The target was Immunity protein 50 from Actinopolymorpha, or possibly one domain of it: MDESAVLFEGCRPWTEPGASAYEPELLDGRMLHFHEMDLQRIEIEPEQRRLTLWLRWHPDWLPEEIRDSPVARIEPHGARVVDWQEEPVEDLPPGVGREVCGVDFYPPNLLHFQSFNVAFTARVRRVSLAVLPTER

The starting design was a 75-residue minibinder: PSEEQQKEFKRIAYKAIPVVHNHKMMSKEEVEKTLSELAKDVEEFEKLYANKPGGESQYQFILKKYKKGLKLAAQ

Predicted starting complex, target first:
Amino acid sequence: MDESAVLFEGCRPWTEPGASAYEPELLDGRMLHFHEMDLQRIEIEPEQRRLTLWLRWHPDWLPEEIRDSPVARIEPHGARVVDWQEEPVEDLPPGVGREVCGVDFYPPNLLHFQSFNVAFTARVRRVSLAVLPTER
Amino acid sequence: PSEEQQKEFKRIAYKAIPVVHNHKMMSKEEVEKTLSELAKDVEEFEKLYANKPGGESQYQFILKKYKKGLKLAAQ
Repeated sequence: MDESAVLFEGCRPWTEPGASAYEPELLDGRMLHFHEMDLQRIEIEPEQRRLTLWLRWHPDWLPEEIRDSPVARIEPHGARVVDWQEEPVEDLPPGVGREVCGVDFYPPNLLHFQSFNVAFTARVRRVSLAVLPTER
Repeated sequence: PSEEQQKEFKRIAYKAIPVVHNHKMMSKEEVEKTLSELAKDVEEFEKLYANKPGGESQYQFILKKYKKGLKLAAQ
């Protein structure tokens, strides 16, 4: 029926009522707030159709319940980027940089990510979310 | 988000971020003027864009910065 159904791993599906992509709920009930994080890097693996977004809590905002896991990793799989925009950090106003200001999911399969220096939209088949003690 | 929405979001965000992160480099008058402008900007953004693609998350971002700015200014 709907060939575009997206799987969510590591978090409550963003398609559920009351769910949001920018404040996802982990499977253990902890809530993340992507608007309190900075984009560290994006890894692109075209042969595997995968993106990996590495995010880190801003030090001033790190909640106690996730202090040991201050890194978030978003992995869209089966990803096809349909729009990509970049702005050099040096062209941004002082104090504005890699802050995450948008993570949105538009059913059936469209993921939008935005920091002030990079924004993209991609069609995805699966989204994995994890918190980690460090980047890899 | 449309180009118009992105431009307006960035205009508001670039005004709000310094109030939270650089308010000590601003005079009290500058902070109060900026927060007064932000109050209207945030309200208007919600009305125009919160129900548009990406608009709710953008609204929550600028609202959070505005509220934190108010709290810092009250200290």

The site combined strands, loops and short helical stretches. From binder helix 1, F9, A13, Y14 and I17 gathered around target F116, while the loop at binder P53 and G54 met target Y106. Binder helix 3 faced target Y22, H35, W61 and several acidic residues. All structures and effects described here were computed, not measured by experiment.

## Variant 1: I17R

Following I17R, the complex was predicted to be less stable. In helix 1, I17 had rested against target V96 and F116, whereas the variant could not be placed reliably. A long, charged side chain probably suited this nonpolar patch poorly, and the starting design remained the current lead.

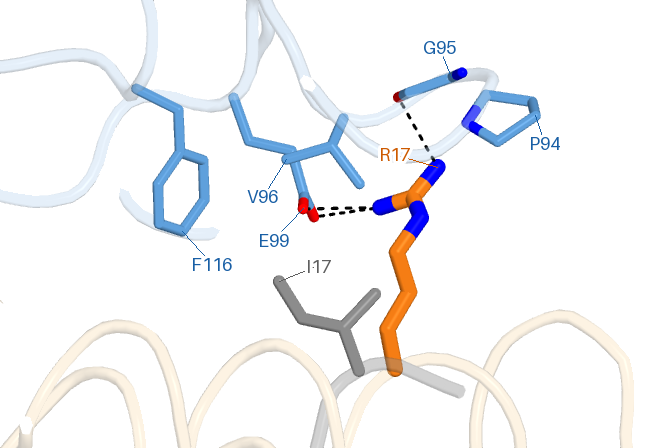
I17R near target V96, E99 and F116, with the old side chain gray, the new one orange and target residues blue. Dashes in these pictures mark polar contacts in a single prediction; the text goes by what most predictions agree on, which may be fewer bonds.

## Variant 2: Q6D

According to the prediction, the Q6D variant bound better than the current lead, and it was carried forward. Aspartate kept the hydrogen bond from helix 1 to target Q114, perhaps favored as a shorter, charged acceptor. Farther along the helix, binder H21 gained packing and hydrogen bonding with target D60.

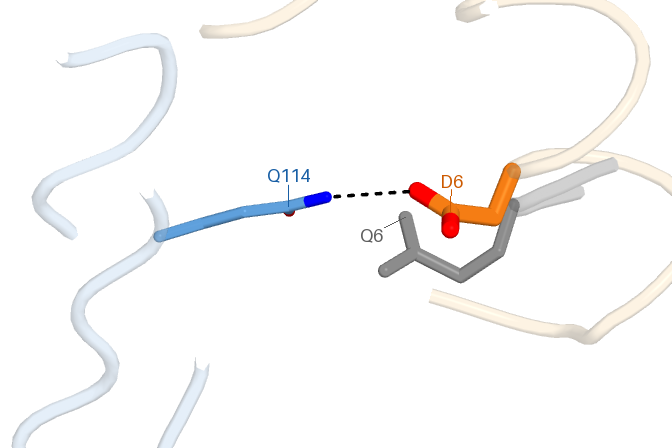
Q6D beside target Q114.

## Variant 3: F61L

Introduced into helix 3, F61L was a large setback for predicted binding. The ring had lain against target H35, C101 and F116, and with leucine no dependable binding mode emerged. Retaining hydrophobic character was apparently not enough.

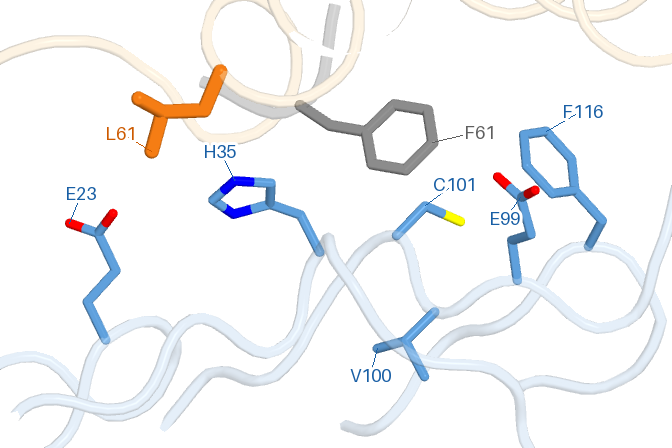
F61L among target H35, C101 and F116.

## Variant 4: A13V

Incorporating A13V was expected to reduce affinity sharply. The small methyl group of A13 had sat against target F116, so branched valine may have crowded the ring, although the model was too uncertain to show this.

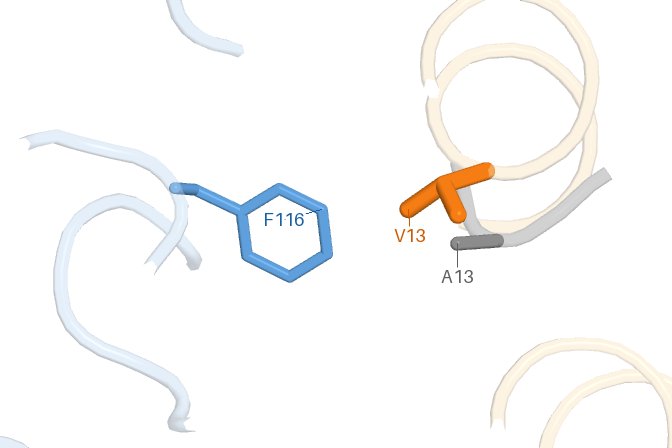
A13V beside target F116.

## Variant 5: P1M

Following P1M, the modelled complex showed greatly impaired binding. The N-terminal proline had leaned on target H112, but methionine only grazed P94, and the binder lay in a different position. The compact ring may have helped seat the terminus.

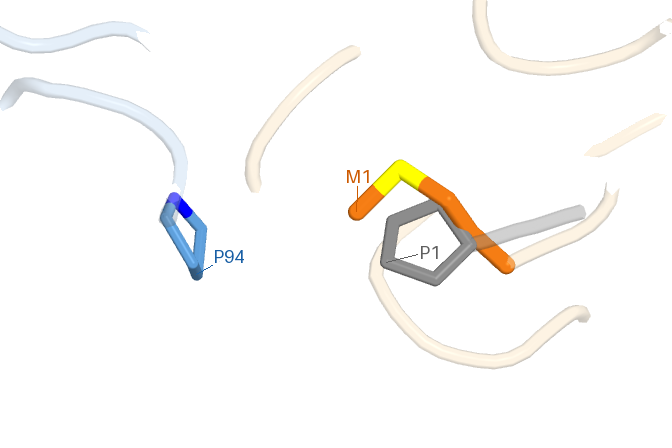
P1M near target P94, with the old binder laid onto the new pose.

## Variant 6: E56L

For the E56L variant, predicted affinity declined. In helix 3, E56 had touched target Y22, whereas leucine found no lasting partner. Binder V20 and H21 reached target W61, and binder S57 exchanged its hydrogen bond to H35 for one to D104. These gains apparently did not offset the losses, which included the link from binder H21 to target D60.

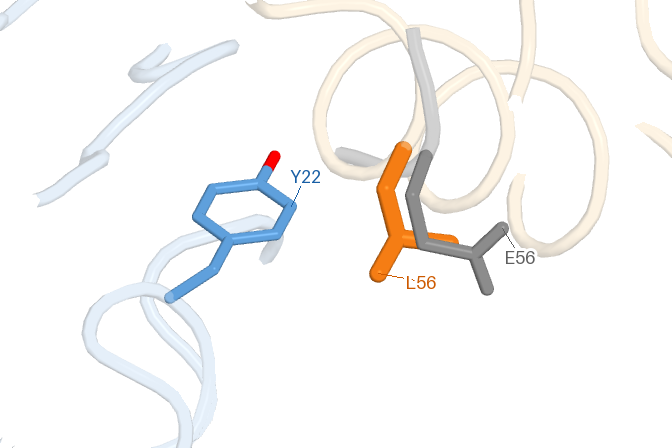
E56L beside target Y22.

## Variant 7: Q60E

Following Q60E, the complex was predicted to be far less stable. The helix 3 glutamine had rested on target Y22, but glutamate made no persistent contact and the binder docked differently. Repulsion from neighboring target E23 was a plausible cause.

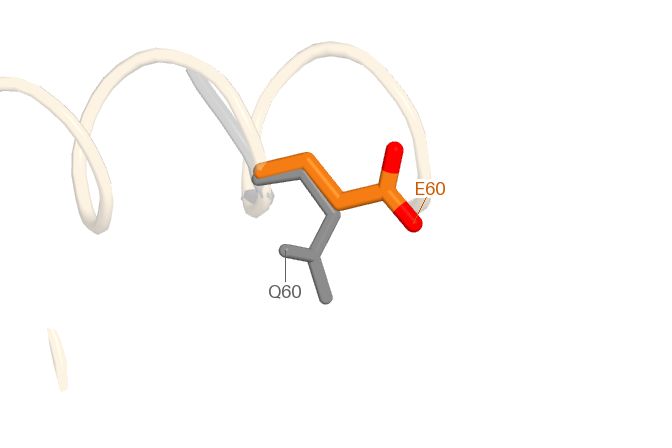
Q60E, with the old binder laid onto the new pose and no target residue close enough to draw.

## Variant 8: Q58A

According to the prediction, the Q58A variant bound much worse than the current lead. Q58 in helix 3 had only brushed target C101 and Q114, and alanine still brushed C101. Elsewhere, binder H21 lost target D60, binder S57 switched from H35 to D104, and binder K64 gained E23 and H35. The small local change did not explain so large a decline.

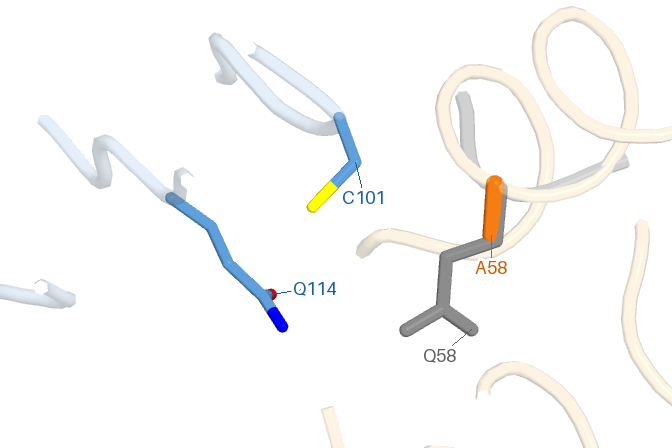
Q58A near target C101 and Q114.

## Variant 9: P1N, G54N and E56L

Introduced together, P1N, G54N and E56L were a major setback for predicted binding. The original residues had met target H112, Y106 (through the G54 backbone) and Y22, respectively, and the variant had no trustworthy placement. Asparagine may have disturbed a loop shape that glycine allowed, but its effect was not isolated, and E56L had already been unfavorable alone.

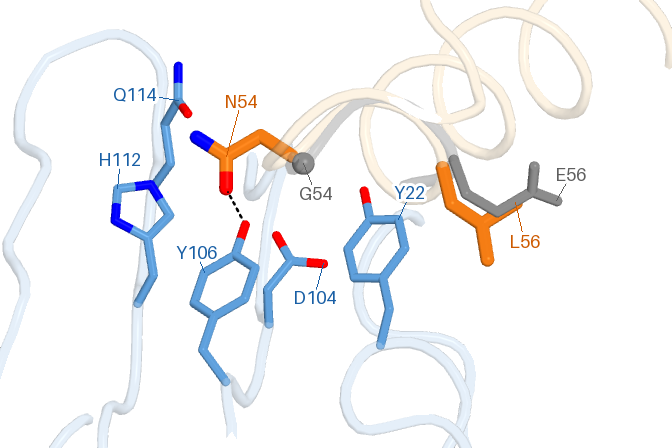
G54N and E56L near target Y22, D104 and Y106.

## Variant 10: Y14I, K64Y and K65M

Incorporating Y14I, K64Y and K65M was expected to reduce affinity severely, and the binding geometry became uncertain. Binder Y14 had covered target P93, V96 and F116, while K64 and K65 in helix 3 had formed salt bridges with E36 and E99. Losing the ring, the positive charges or both could have been responsible.

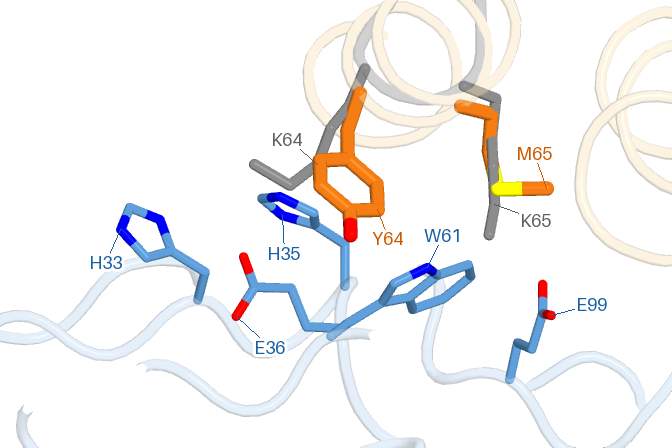
K64Y and K65M near target E36, W61 and E99.

## Variant 11: A50E, G54P and F61L

Following A50E, G54P and F61L, the modelled complex showed strongly impaired binding. Loop position 50 stayed clear of the target. Proline, which has no backbone NH, lost the hydrogen bond from G54 to target Y106, and L61 retained only C101 among its former partners. The binder shifted, moving Y14 from target V96 toward L92 and separating H21 from D60. F61L alone had been very unfavorable, leaving the share of the other substitutions unknown.

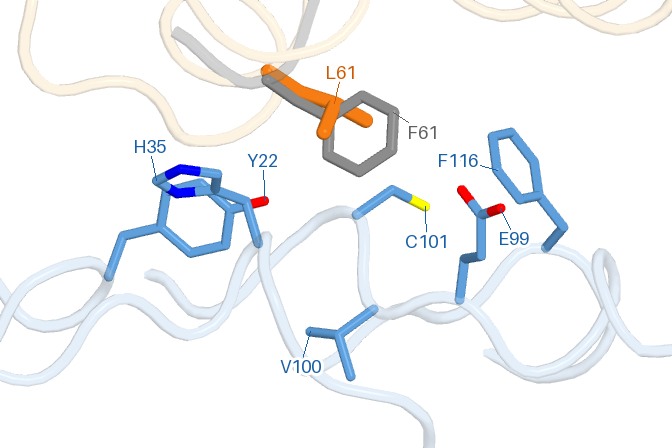
F61L near target H35, C101 and F116.

## Variant 12: K65N

For the K65N variant, predicted affinity fell steeply, and no reliable arrangement was found. K65 in helix 3 had formed a salt bridge with target E99. Short, neutral asparagine could not supply that pairing, which suggested that it helped anchor the helix.

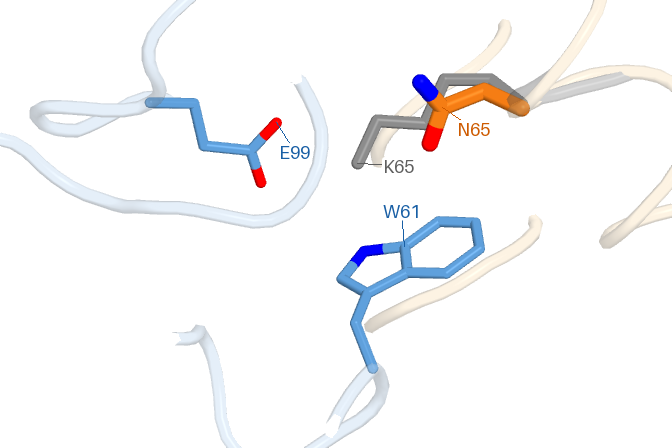
K65N near target W61 and E99, with the variant laid onto the earlier design's pose.

## Variant 13: K10L, A13V and F61W

Following K10L, A13V and F61W, the complex was predicted to be much less stable and could not be modelled with confidence. Binder K10 had lightly touched target Q114 and F116, and A13 and F61 had both pressed against F116. Added bulk may have crowded this area, although A13V alone could have accounted for the result.

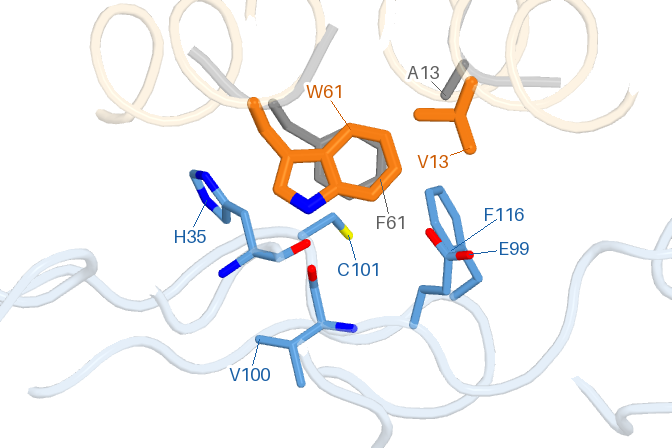
F61W and A13V near target H35, C101 and F116, with the variant laid onto the earlier design's pose.

## Variant 14: F61N

According to the prediction, the F61N variant bound better than the current lead, which it replaced. Asparagine gave up the ring's contacts with target H35, C101 and F116, instead lying against Y22 and hydrogen bonding to Y22 and E99. Binder S57 turned from target H35 to D104 and the V103 backbone, binder K64 switched from E36 to E23, and binder H21 lost a hydrogen bond to E99. The amide's polar contacts probably repaid the loss of the ring, as leucine could not.

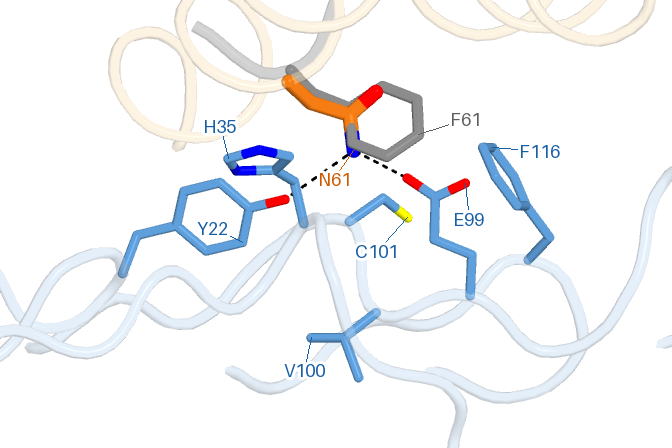
F61N among target Y22, H35, E99 and F116.

## Variant 15: P1M, Q60K and K64R

Introduced together, P1M, Q60K and K64R were a setback for predicted binding. K60 kept the contact with target Y22 and added a salt bridge to E23, while R64 preserved the contacts with E23 and H35. However, M1 only skimmed target H112 and Q114, and binder H21 lost its packing against D60. P1M, unfavorable alone, was the likeliest cause.

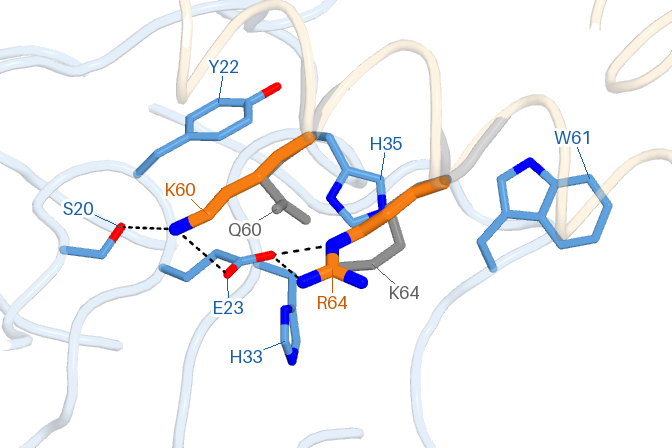
K64R and Q60K near target Y22, E23 and H35.

## Variant 16: M25K, Q60K and K64R

Incorporating M25K, Q60K and K64R was expected to boost affinity, and all three were carried forward. Position 25 in helix 1 made no lasting target contact before or after. K60 again lay against target Y22 and paired with E23, now also hydrogen bonding to S20, while R64 maintained the contacts with E23 and H35. Added positive charge plausibly suited this acidic surface, although no substitution was isolated.

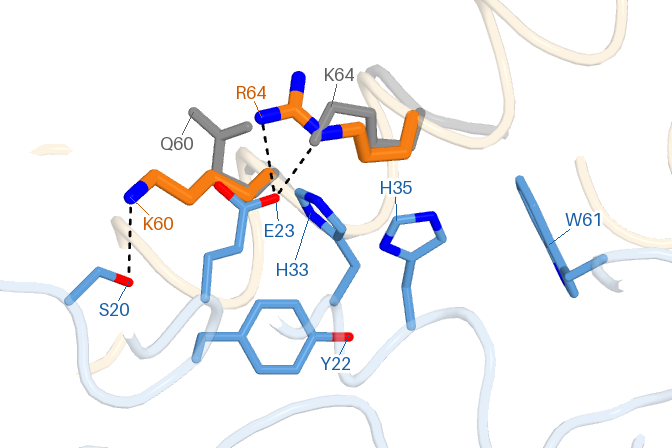
K64R and Q60K near target S20, Y22, E23 and H35.

## Variant 17: I17K

Following I17K, the modelled complex showed impaired binding, and the current lead was kept. Lysine still touched target V96 and gained a salt bridge to E99, but lost F116. Binder K68 also lost its hydrogen bond to the target D60 backbone. As with arginine, charge appeared to be a poor exchange for nonpolar packing here.

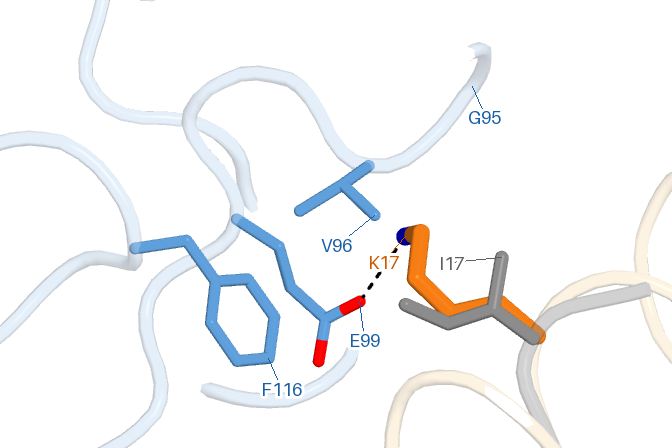
I17K near target V96, E99 and F116.

## The resulting design

Variant 16, carrying Q6D, M25K, Q60K, F61N and K64R, was the best overall, with a confidently modelled interface and far better predicted binding than the starting design.

Its sequence was: PSEEQDKEFKRIAYKAIPVVHNHKKMSKEEVEKTLSELAKDVEEFEKLYANKPGGESQYKNILRKYKKGLKLAAQ

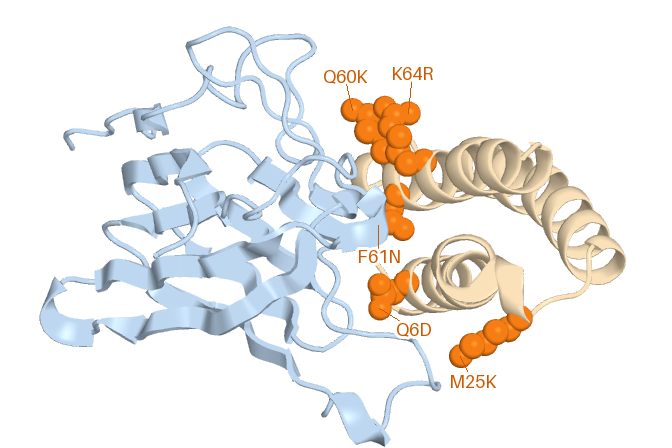
The whole final complex, with the target pale blue, the binder pale orange and side chains that differ from the start as orange spheres.

## What the target wanted

On binder helix 1, the predictions favored a nonpolar face of F9, A13, Y14 and I17 around target F116, with position 13 small and position 17 uncharged. Flanking it, D6 hydrogen bonded to target Q114 and H21 to D60. Proline was preferred at position 1, against target H112, and G54 supplied a backbone hydrogen bond to Y106.

On helix 3, the predictions favored polar and basic side chains: S57 toward target D104, N61 between Y22 and E99, K60 and R64 beside E23, K65 opposite E99, and K68 against W61. They also favored retaining E56 and Q58, despite their modest contacts. They disfavored valine at 13, basic residues at 17, glutamate at 60, leucine at 61 and loss of the positive charge at 65.